User: The target is a blue (type 1) copper domain-containing protein from Betaproteobacteria.

Target sequence: MKTTLAWALLAWSASAAFAHGDAHKVNKPSFDASKVEQRVFGRAGDPRQVIRTIRLDMTDAFRFTPADITVKRGETVKFVVANRGKVLHEMVLGTTEDLKAHADMMRRFPDMEHADANMAHVKPGAKGEIVWQFTQAGEYQFACLLPGHYEAGMVGKVVVK

Starting minibinder: NDRNAEILRMMFRYFLYYLRKARRNRIPFEKGRRELEEMREFFREYARERPGLSRRERREFRRLDRRMERELEEYRRRYGRQ

Co-folded model of the target and the binder:
Amino acid sequence: MKTTLAWALLAWSASAAFAHGDAHKVNKPSFDASKVEQRVFGRAGDPRQVIRTIRLDMTDAFRFTPADITVKRGETVKFVVANRGKVLHEMVLGTTEDLKAHADMMRRFPDMEHADANMAHVKPGAKGEIVWQFTQAGEYQFACLLPGHYEAGMVGKVVVK
Amino acid sequence: NDRNAEILRMMFRYFLYYLRKARRNRIPFEKGRRELEEMREFFREYARERPGLSRRERREFRRLDRRMERELEEYRRRYGRQ
């Protein structure tokens, strides 16, 4: 195969496709390790290295179930998050301070929609995916940052040991 | 202290994301200009309210702020009125 398909197409495009779950049928997503960014709470994960799938529900009670997750440092985890409610929800991974600053931005710029490897925006009745590698031990969060949802306590915890 | 640098980079990624969206979706120039300028001011206010930024974090702030300025200048030149 003279194509660079395996390496050139794997990066953030795959993450975006996973973030929208079943919204778009199509060409297989690809992951490109040379294009992912190392963050304080990890990095976009290689779908081929997923060793654990964690399923979560989001509800209009503004809650995640489960709300507490433990992973091992170095693990590549696939989150499959289902919106069981009637309003839009999302899952965004980050540090507590990242998510607080991000929520503040969403209140100031509510028309801004953003897709990134650490998040999934999930329409009512749909599912989304995040494939994430937790490269650093610590305590991190996931949250819905739609205006009002974070403040209502729509937050969960990831402990990386 | 990488915590503030991570947040500054996140704000910068949002600025770039909106900039690309404004170009691609042909958002009316005055709306796009105003929102980009407001996002940059939010970014600058965040940095001013953090007196504990390390020397490295302040350098990162200045680097990202200069990039925002260059992107705004290019946006105005390319899509603005004469």
């Amino acid at each position: 195969m003279k194509t660079t398909l395996a390496w050139a197409l794997l990066a953030w495009s795959a993450s975006a496709a996973f973030a929208h779950g079943d919204a778009h049928k199509v060409n297989k997503p690809s992951f490109d390790a040379s294009k992912v960014e190392q963050r304080v709470f990890g990095r976009a994960g290689d779908p081929r290295q997923v060793i654990r799938t964690i399923r979560l529900d989001m509800t209009d009670a503004f809650r995640f179930t489960p709300a507490d997750i433990t992973v091992k440092r170095g693990e590549t985890v696939k989150f499959v998050v289902a919106n069981r409610g009637k309003v839009l929800h999302e899952m965004v991974l980050g540090t507590t301070e990242d998510l607080k600053a991000h929520a503040d931005m969403m209140r100031r710029f509510p028309d801004m929609e953003h897709a990134d490897a650490n998040m999934a925006h999930v329409k009512p009745g749909a599912k989304g995916e995040i494939v994430w590698q937790f490269t650093q031990a610590g305590e991190y969060q996931f949250a819905c940052l739609l205006p009002g949802h974070y403040e209502a306590g729509m937050v969960g915890k990831v402990v990386v040991k | 202290n990488d915590r503030n640098a991570e947040i500054l980079r996140m704000m910068f990624r949002y600025f770039l994301y909106y900039l690309r969206k404004a170009r691609r979706n042909r958002i009316p120039f005055e709306k796009g200009r105003r929102e980009l300028e407001e996002m940059r001011e939010f970014f600058r206010e965040y940095a001013r309210e953090r007196p504990g930024l390390s020397r490295r974090e302040r350098r990162e702030f200045r680097r990202l702020d200069r990039r925002m300025e260059r992107e705004l200048e290019e946006y105005r030149r390319r899509y603005g009125r004469q």

Reply: All structures and binding outcomes here are computed predictions rather than measurements.

User: Is changing the binder's glutamate 45 to aspartate favourable or unfavourable for binding?

Reply: Neither; it is predicted to be neutral, so the starting design remains the incumbent. Glu45, on the binder's second helix, forms a salt bridge with target Arg108, whereas the shorter aspartate makes no lasting contact. That bridge apparently contributes little.

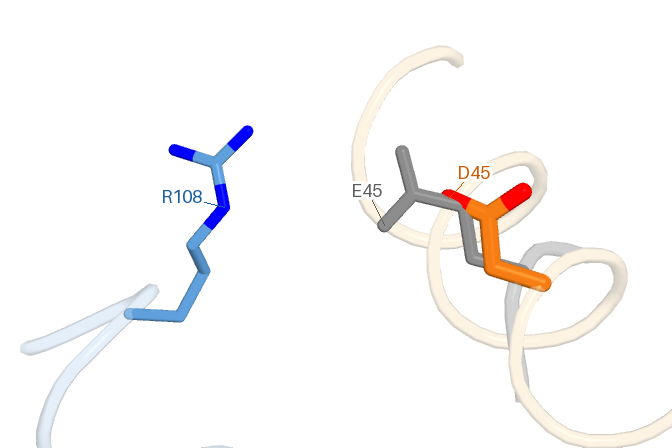
Glutamate 45 to aspartate near target Arg108, with the old side chain gray, the new one orange and the target's residues blue. These views use one predicted model apiece and draw its polar contacts as dashes; the text goes by what most predictions agree on, which may be fewer bonds.

User: If you tried methionine 10 to leucine, what outcome would you anticipate?

Reply: A decline in predicted binding. From the binder's first helix, Met10 rests against target Ala101, His102 and Met105. Leucine keeps only His102, and the binder shifts. Its shorter, branched side chain probably cannot span the same surface.

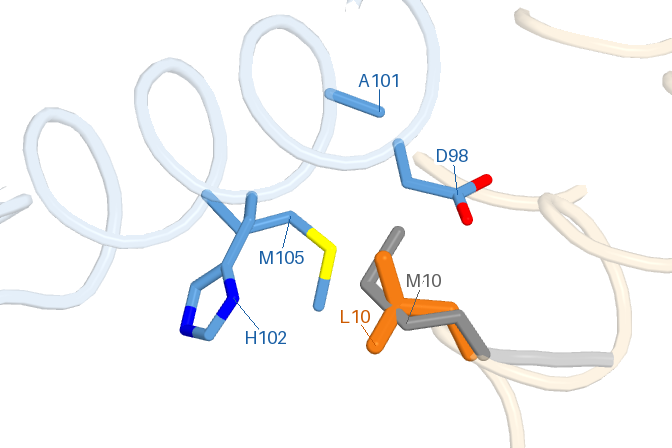
Methionine 10 to leucine, facing target Asp98, Ala101, His102 and Met105.

User: Would a mutant combining arginine 3 to tyrosine, tyrosine 14 to phenylalanine and phenylalanine 61 to tyrosine beat the incumbent?

Reply: Most likely, yes, by a large predicted margin, and it becomes the incumbent. On the first helix, Tyr3 lies against target Glu97, replacing arginine's salt bridge. Phe14 keeps target His102, Met105 and Met112, leaves His114, and adds Met106 and Phe109. Position 61, on the third helix, has no stable target contact either way.

As the binder repositions, its Tyr17 meets target Met112 and its Tyr18 hydrogen-bonds to the backbone of target Phe109, while salt bridges to target Glu37 and Arg108 disappear. Removing the hydroxyl at 14 plausibly suits the methionine-rich surroundings, but no single edit can be credited.

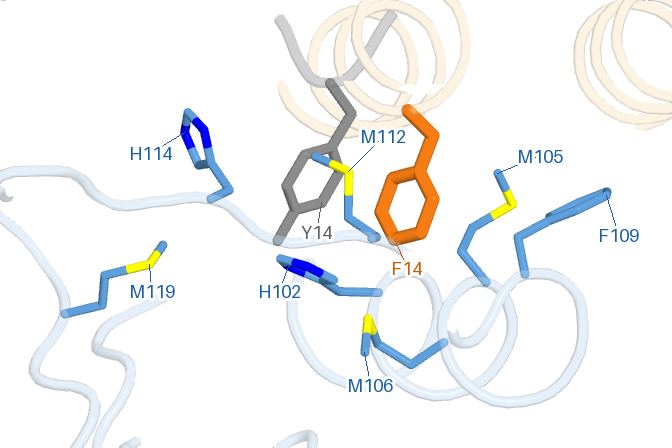
Tyrosine 14 to phenylalanine among target His102, Met105, Met106, Phe109, Met112 and His114.

User: Should the glutamate 35 to threonine mutant bind worse than this incumbent?

Reply: Yes, it is predicted to bind worse. Either residue, on the second helix, only grazes target Phe109, so direct contacts do not explain the decline. The binder moves, however, separating its Met10 from target Met105 and its Phe14 from target Phe109.

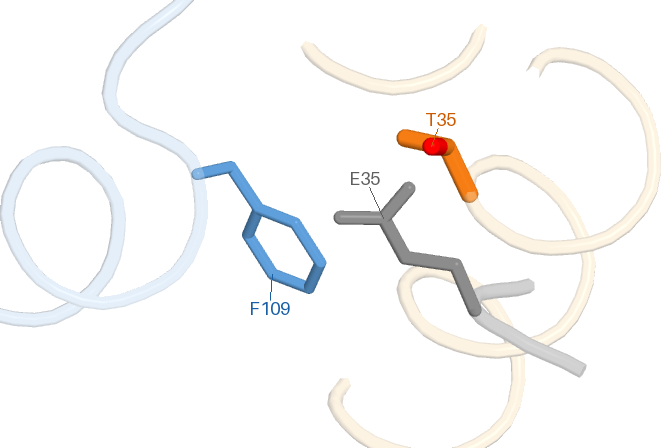
Glutamate 35 to threonine beside target Phe109.

User: Is glutamate 38 to glycine favourable or unfavourable?

Reply: Strongly unfavourable in the prediction. Binder Glu38 has no persistent target contact in the incumbent, and glycine just brushes target Phe109. Glycine's flexibility may weaken the second helix. In the altered pose, binder Ile7, Met10 and Phe14 lose target Ala101, Met105 and Met106, respectively.

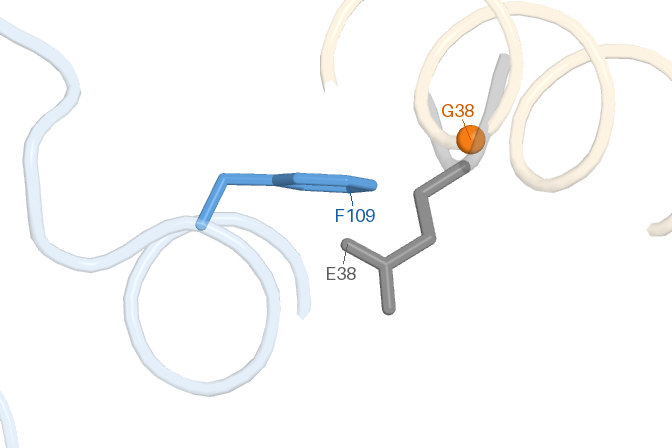
Glutamate 38 to glycine near target Phe109, with the old binder overlaid on the new pose.

User: What would you anticipate from glutamate 6 to aspartate?

Reply: Essentially no change in predicted binding, so the incumbent stays. Glu6, on the first helix, lies against target Arg39 and Val40, making a salt bridge to the former and a hydrogen bond to the latter's backbone. Aspartate hardly reaches either, and the pose changes. It also no longer sits near the negative charge of target Asp98, which might offset those losses.

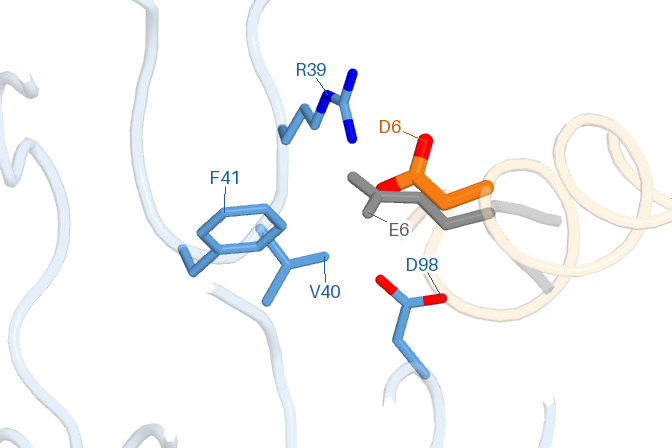
Glutamate 6 to aspartate with target Arg39, Val40, Phe41 and Asp98.

User: If built, would a mutant with glutamate 6 to glutamine, arginine 13 to glutamine and tyrosine 18 to alanine beat the incumbent?

Reply: Probably not; it is predicted to fall far short. All three sit on the first helix. Gln6 still touches target Arg39 and Val40 but lacks the salt bridge and hydrogen bond. Gln13 removes a positive charge near target Arg39 and makes no lasting contact. Ala18 gives up tyrosine's backbone hydrogen bonds to target Phe109 and Asp111, along with nearly all its packing on that loop. Losing this ring is a plausible cause, though the edits are not separated.

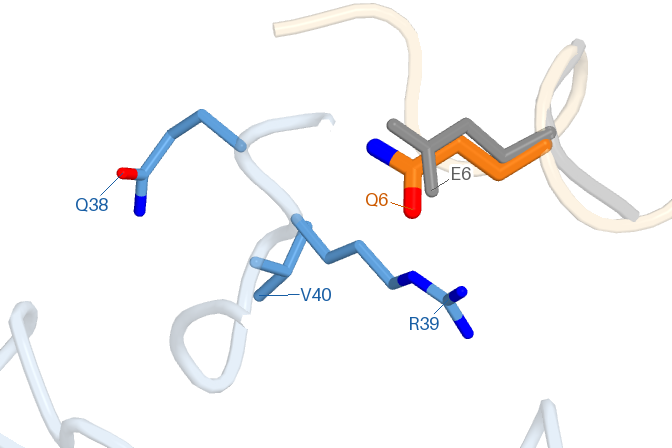
Glutamate 6 to glutamine near target Gln38, Arg39 and Val40, with the old binder overlaid on the new pose.

User: Should phenylalanine 14 to proline make binding worse?

Reply: Yes, far worse by prediction. Binder Phe14 nestles among target His102, Met105, Met106, Phe109 and Met112, whereas the mutant cannot be placed reliably on the target. Proline removes the aromatic ring and lacks the backbone NH that a helix uses, so it probably damages both packing and fold.

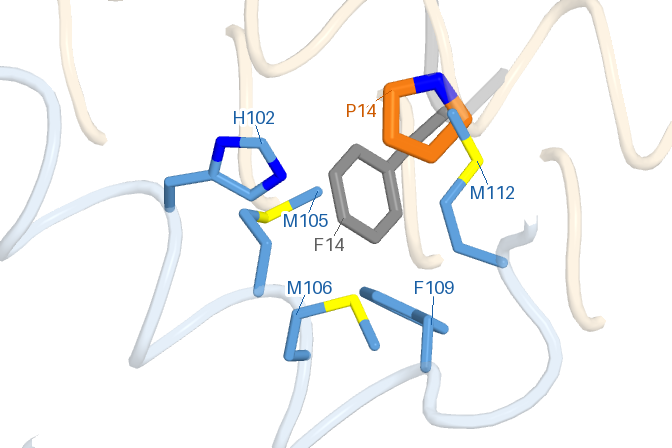
Phenylalanine 14 to proline, laid onto the earlier pose beside target His102, Met105, Met106, Phe109 and Met112.

User: Taken together, are asparagine 1 to serine, glutamate 6 to aspartate and phenylalanine 14 to proline favourable or unfavourable?

Reply: Very unfavourable, as computed. In the incumbent, Asn1 at the binder's tip only skims target Val40; the mutant has no trustworthy pose from which to read contacts. Aspartate 6 alone looks neutral and proline 14 alone is highly damaging, so the proline is probably enough to explain this.

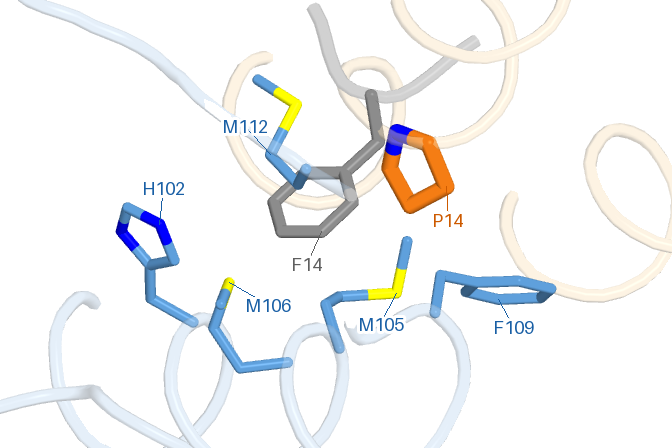
Phenylalanine 14 to proline in the triple mutant, laid onto the earlier pose near target His102, Met105, Met106, Phe109 and Met112.

User: What outcome would you expect from methionine 11 to leucine?

Reply: A steep decline in predicted binding. Both side chains reach target Met105 from the first helix, but the binder settles differently: its Glu6 loses the bridge to target Arg39, and its Ile7 and Met10 leave target Ala101 and Met105. Branching may disturb the fit, and new salt bridges from binder Arg13 to target Glu37 and Asp116 do not rescue it.

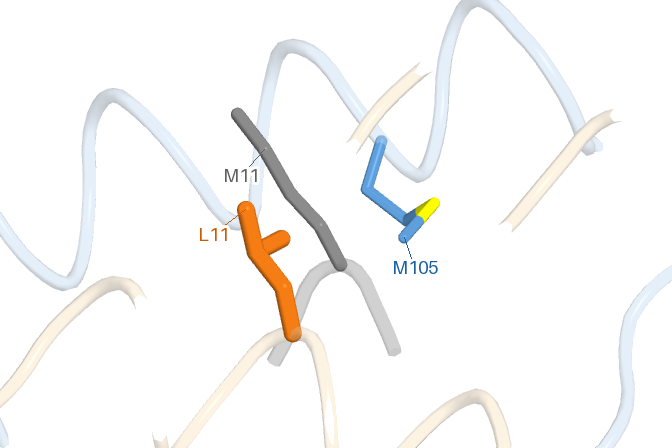
Methionine 11 to leucine against target Met105.

User: Would the glutamate 35 to proline mutant outdo the incumbent?

Reply: Probably not; its modelled binding is far weaker. The faint contact with target Phe109 vanishes, and proline may bend the second helix. With the binder displaced, its Phe14 loses target Phe109, and its Glu6 and Tyr18 lose hydrogen bonds to the backbone of target Val40 and Asp111.

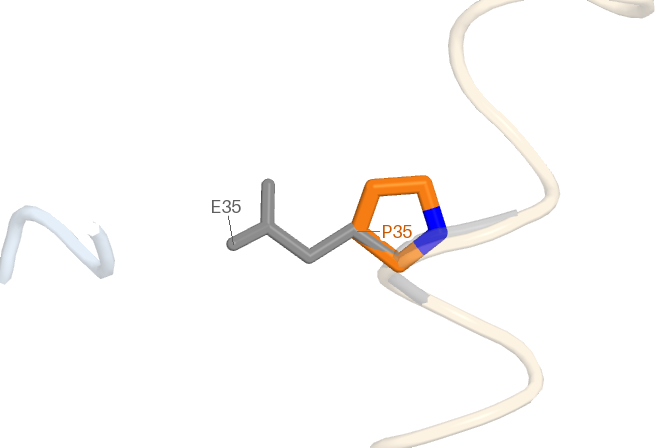
Glutamate 35 to proline, with the old binder overlaid on the new pose and no target residue near enough to draw.

User: Should tyrosine 3 to valine leave binding worse than the incumbent's?

Reply: No, this mutant is predicted to bind better, and it becomes the incumbent. Binder Val3 keeps tyrosine's contact with target Glu97 and adds target Val40. A compact hydrophobic side chain seems to fit between them better than a bulky ring.

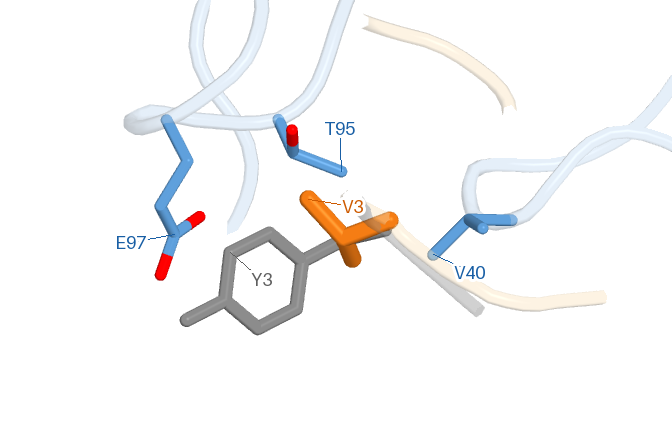
Tyrosine 3 to valine among target Val40, Thr95 and Glu97.

User: Is methionine 11 to isoleucine favourable or unfavourable?

Reply: Strongly unfavourable for predicted binding. Isoleucine still touches target Met105, but the pose changes, and binder Ile7, Met10 and Phe14 lose target Ala101, Met105 and Phe109, respectively. Together with leucine, this suggests that position 11 needs methionine's flexible, unbranched shape as well as its hydrophobicity.

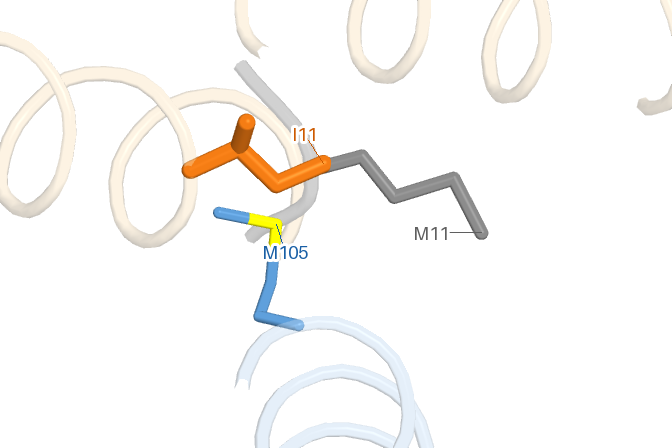
Methionine 11 to isoleucine against target Met105.

User: If you tried glutamate 35 to threonine with binder Val3 in place, what would you anticipate?

Reply: Again a predicted decline. Threonine now sits against target Phe109, which glutamate only grazes, but binder Val3 loses target Val40, and binder Tyr17 and Tyr18 lose hydrogen bonds to the backbone of target Asp111 and Phe109. Those losses may outweigh the local gain.

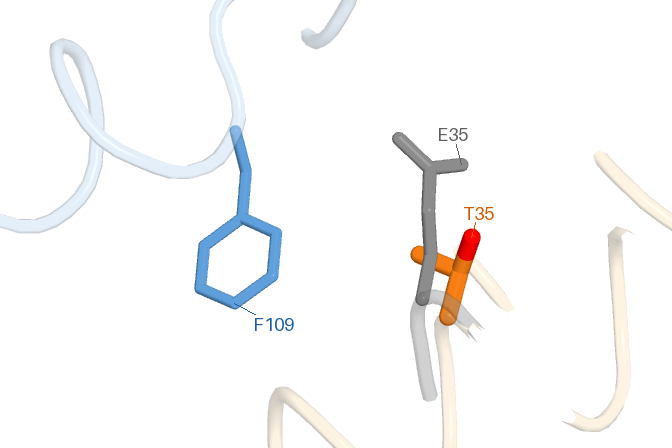
Glutamate 35 to threonine beside target Phe109, with the old binder overlaid on the new pose.

User: Would glutamate 38 to glycine, on this background, beat the incumbent?

Reply: Probably not; it is expected to trail badly. Here binder Glu38 does lean on target Phe109, a contact that glycine nearly erases. The binder moves, parting its Val3 from target Val40 and its Met10 from target Met105. Since glycine hurts whether or not glutamate touches the target, a less stable helix is the likelier explanation.

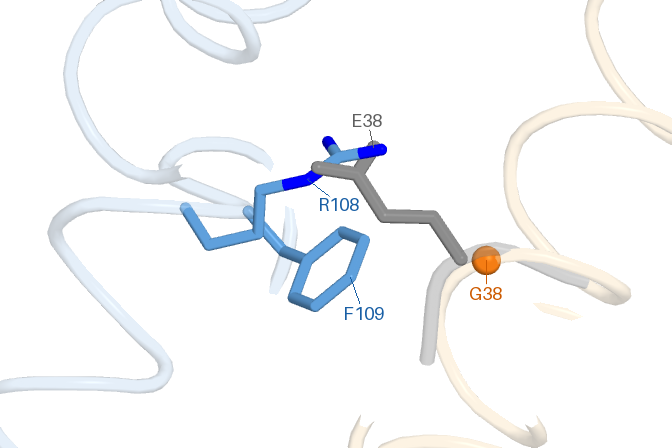
Glutamate 38 to glycine near target Arg108 and Phe109, with the old binder overlaid on the new pose.

User: Should the phenylalanine 43 to histidine mutant bind worse?

Reply: Yes, the prediction is much worse. Neither residue at this second-helix position holds a contact with the target. Phenylalanine may support the binder's own core, where the more polar histidine would fit poorly. The pose alters, and binder Val3, Phe14 and Tyr17 lose interactions with target Val40, Phe109 and Asp111, respectively.

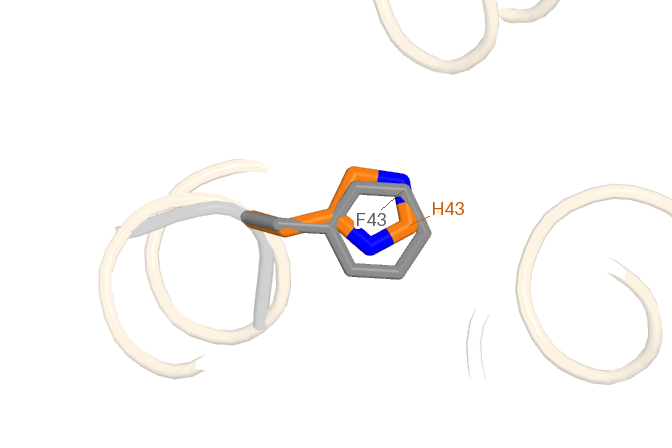
Phenylalanine 43 to histidine, with the old binder overlaid on the new pose and no target residue near enough to draw.

User: Is phenylalanine 14 to tryptophan favourable or unfavourable?

Reply: Highly unfavourable, as modelled. Tryptophan keeps target His102, Met105 and Met106 but trades Phe109 and Met112 for His114. The larger ring appears to push the binder out of position, costing its Met10 the contact with target Met105 and its Tyr17 the hold on target Asp111 and Met112.

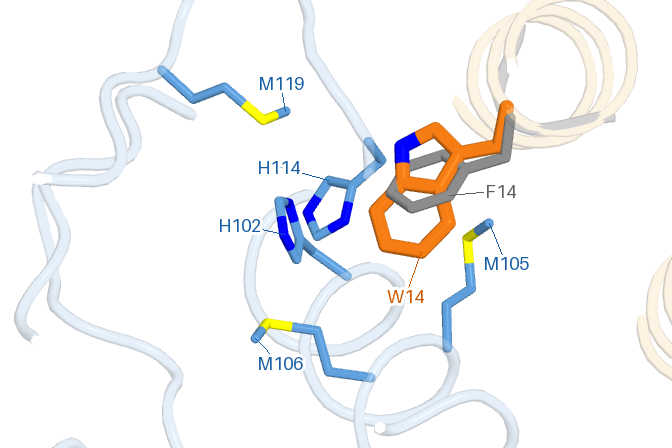
Phenylalanine 14 to tryptophan among target His102, Met105, Met106, His114 and Met119.

User: Which design is best overall, and what does this target want from a binder?

Reply: The best carries arginine 3 to valine, tyrosine 14 to phenylalanine and phenylalanine 61 to tyrosine. It is predicted to bind far better than the start, with a confidently modelled interface.

Final sequence: NDVNAEILRMMFRFFLYYLRKARRNRIPFEKGRRELEEMREFFREYARERPGLSRRERREYRRLDRRMERELEEYRRRYGRQ

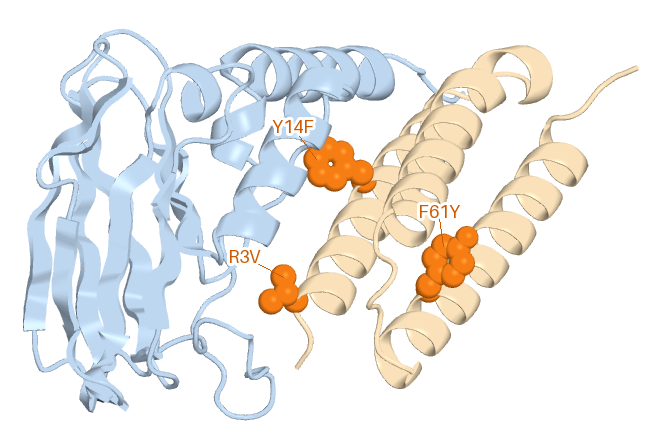
The final complex, with the target pale blue, the binder pale orange and side chains that differ from the start as orange spheres.

The predictions favour a hydrophobic first-helix face against the target helix around Ala101 to Met106 and the loop after it. On the binder, that means Ile7, unbranched methionines at 10 and 11, and phenylalanine at 14, reaching target Phe109 and Met112. At one end, compact Val3 fits against target Val40 and Glu97. At the other, binder Tyr17 and Tyr18 supply ring packing and hydrogen bonds to the loop's backbone, while binder Lys21 pairs with target Asp111. From the second helix, Glu38 and Met39 cover target Phe109, and Phe42 meets target Met105 and Arg108.

Salt bridges from binder positions 6 and 45 look dispensable, and gaining others does not make up for lost packing. The predictions favour keeping binder Glu35 and Phe43 despite little or no target contact, and avoiding leucine at 10, branched residues at 11, tryptophan at 14, and helix breakers such as proline at 14 or 35 and glycine at 38.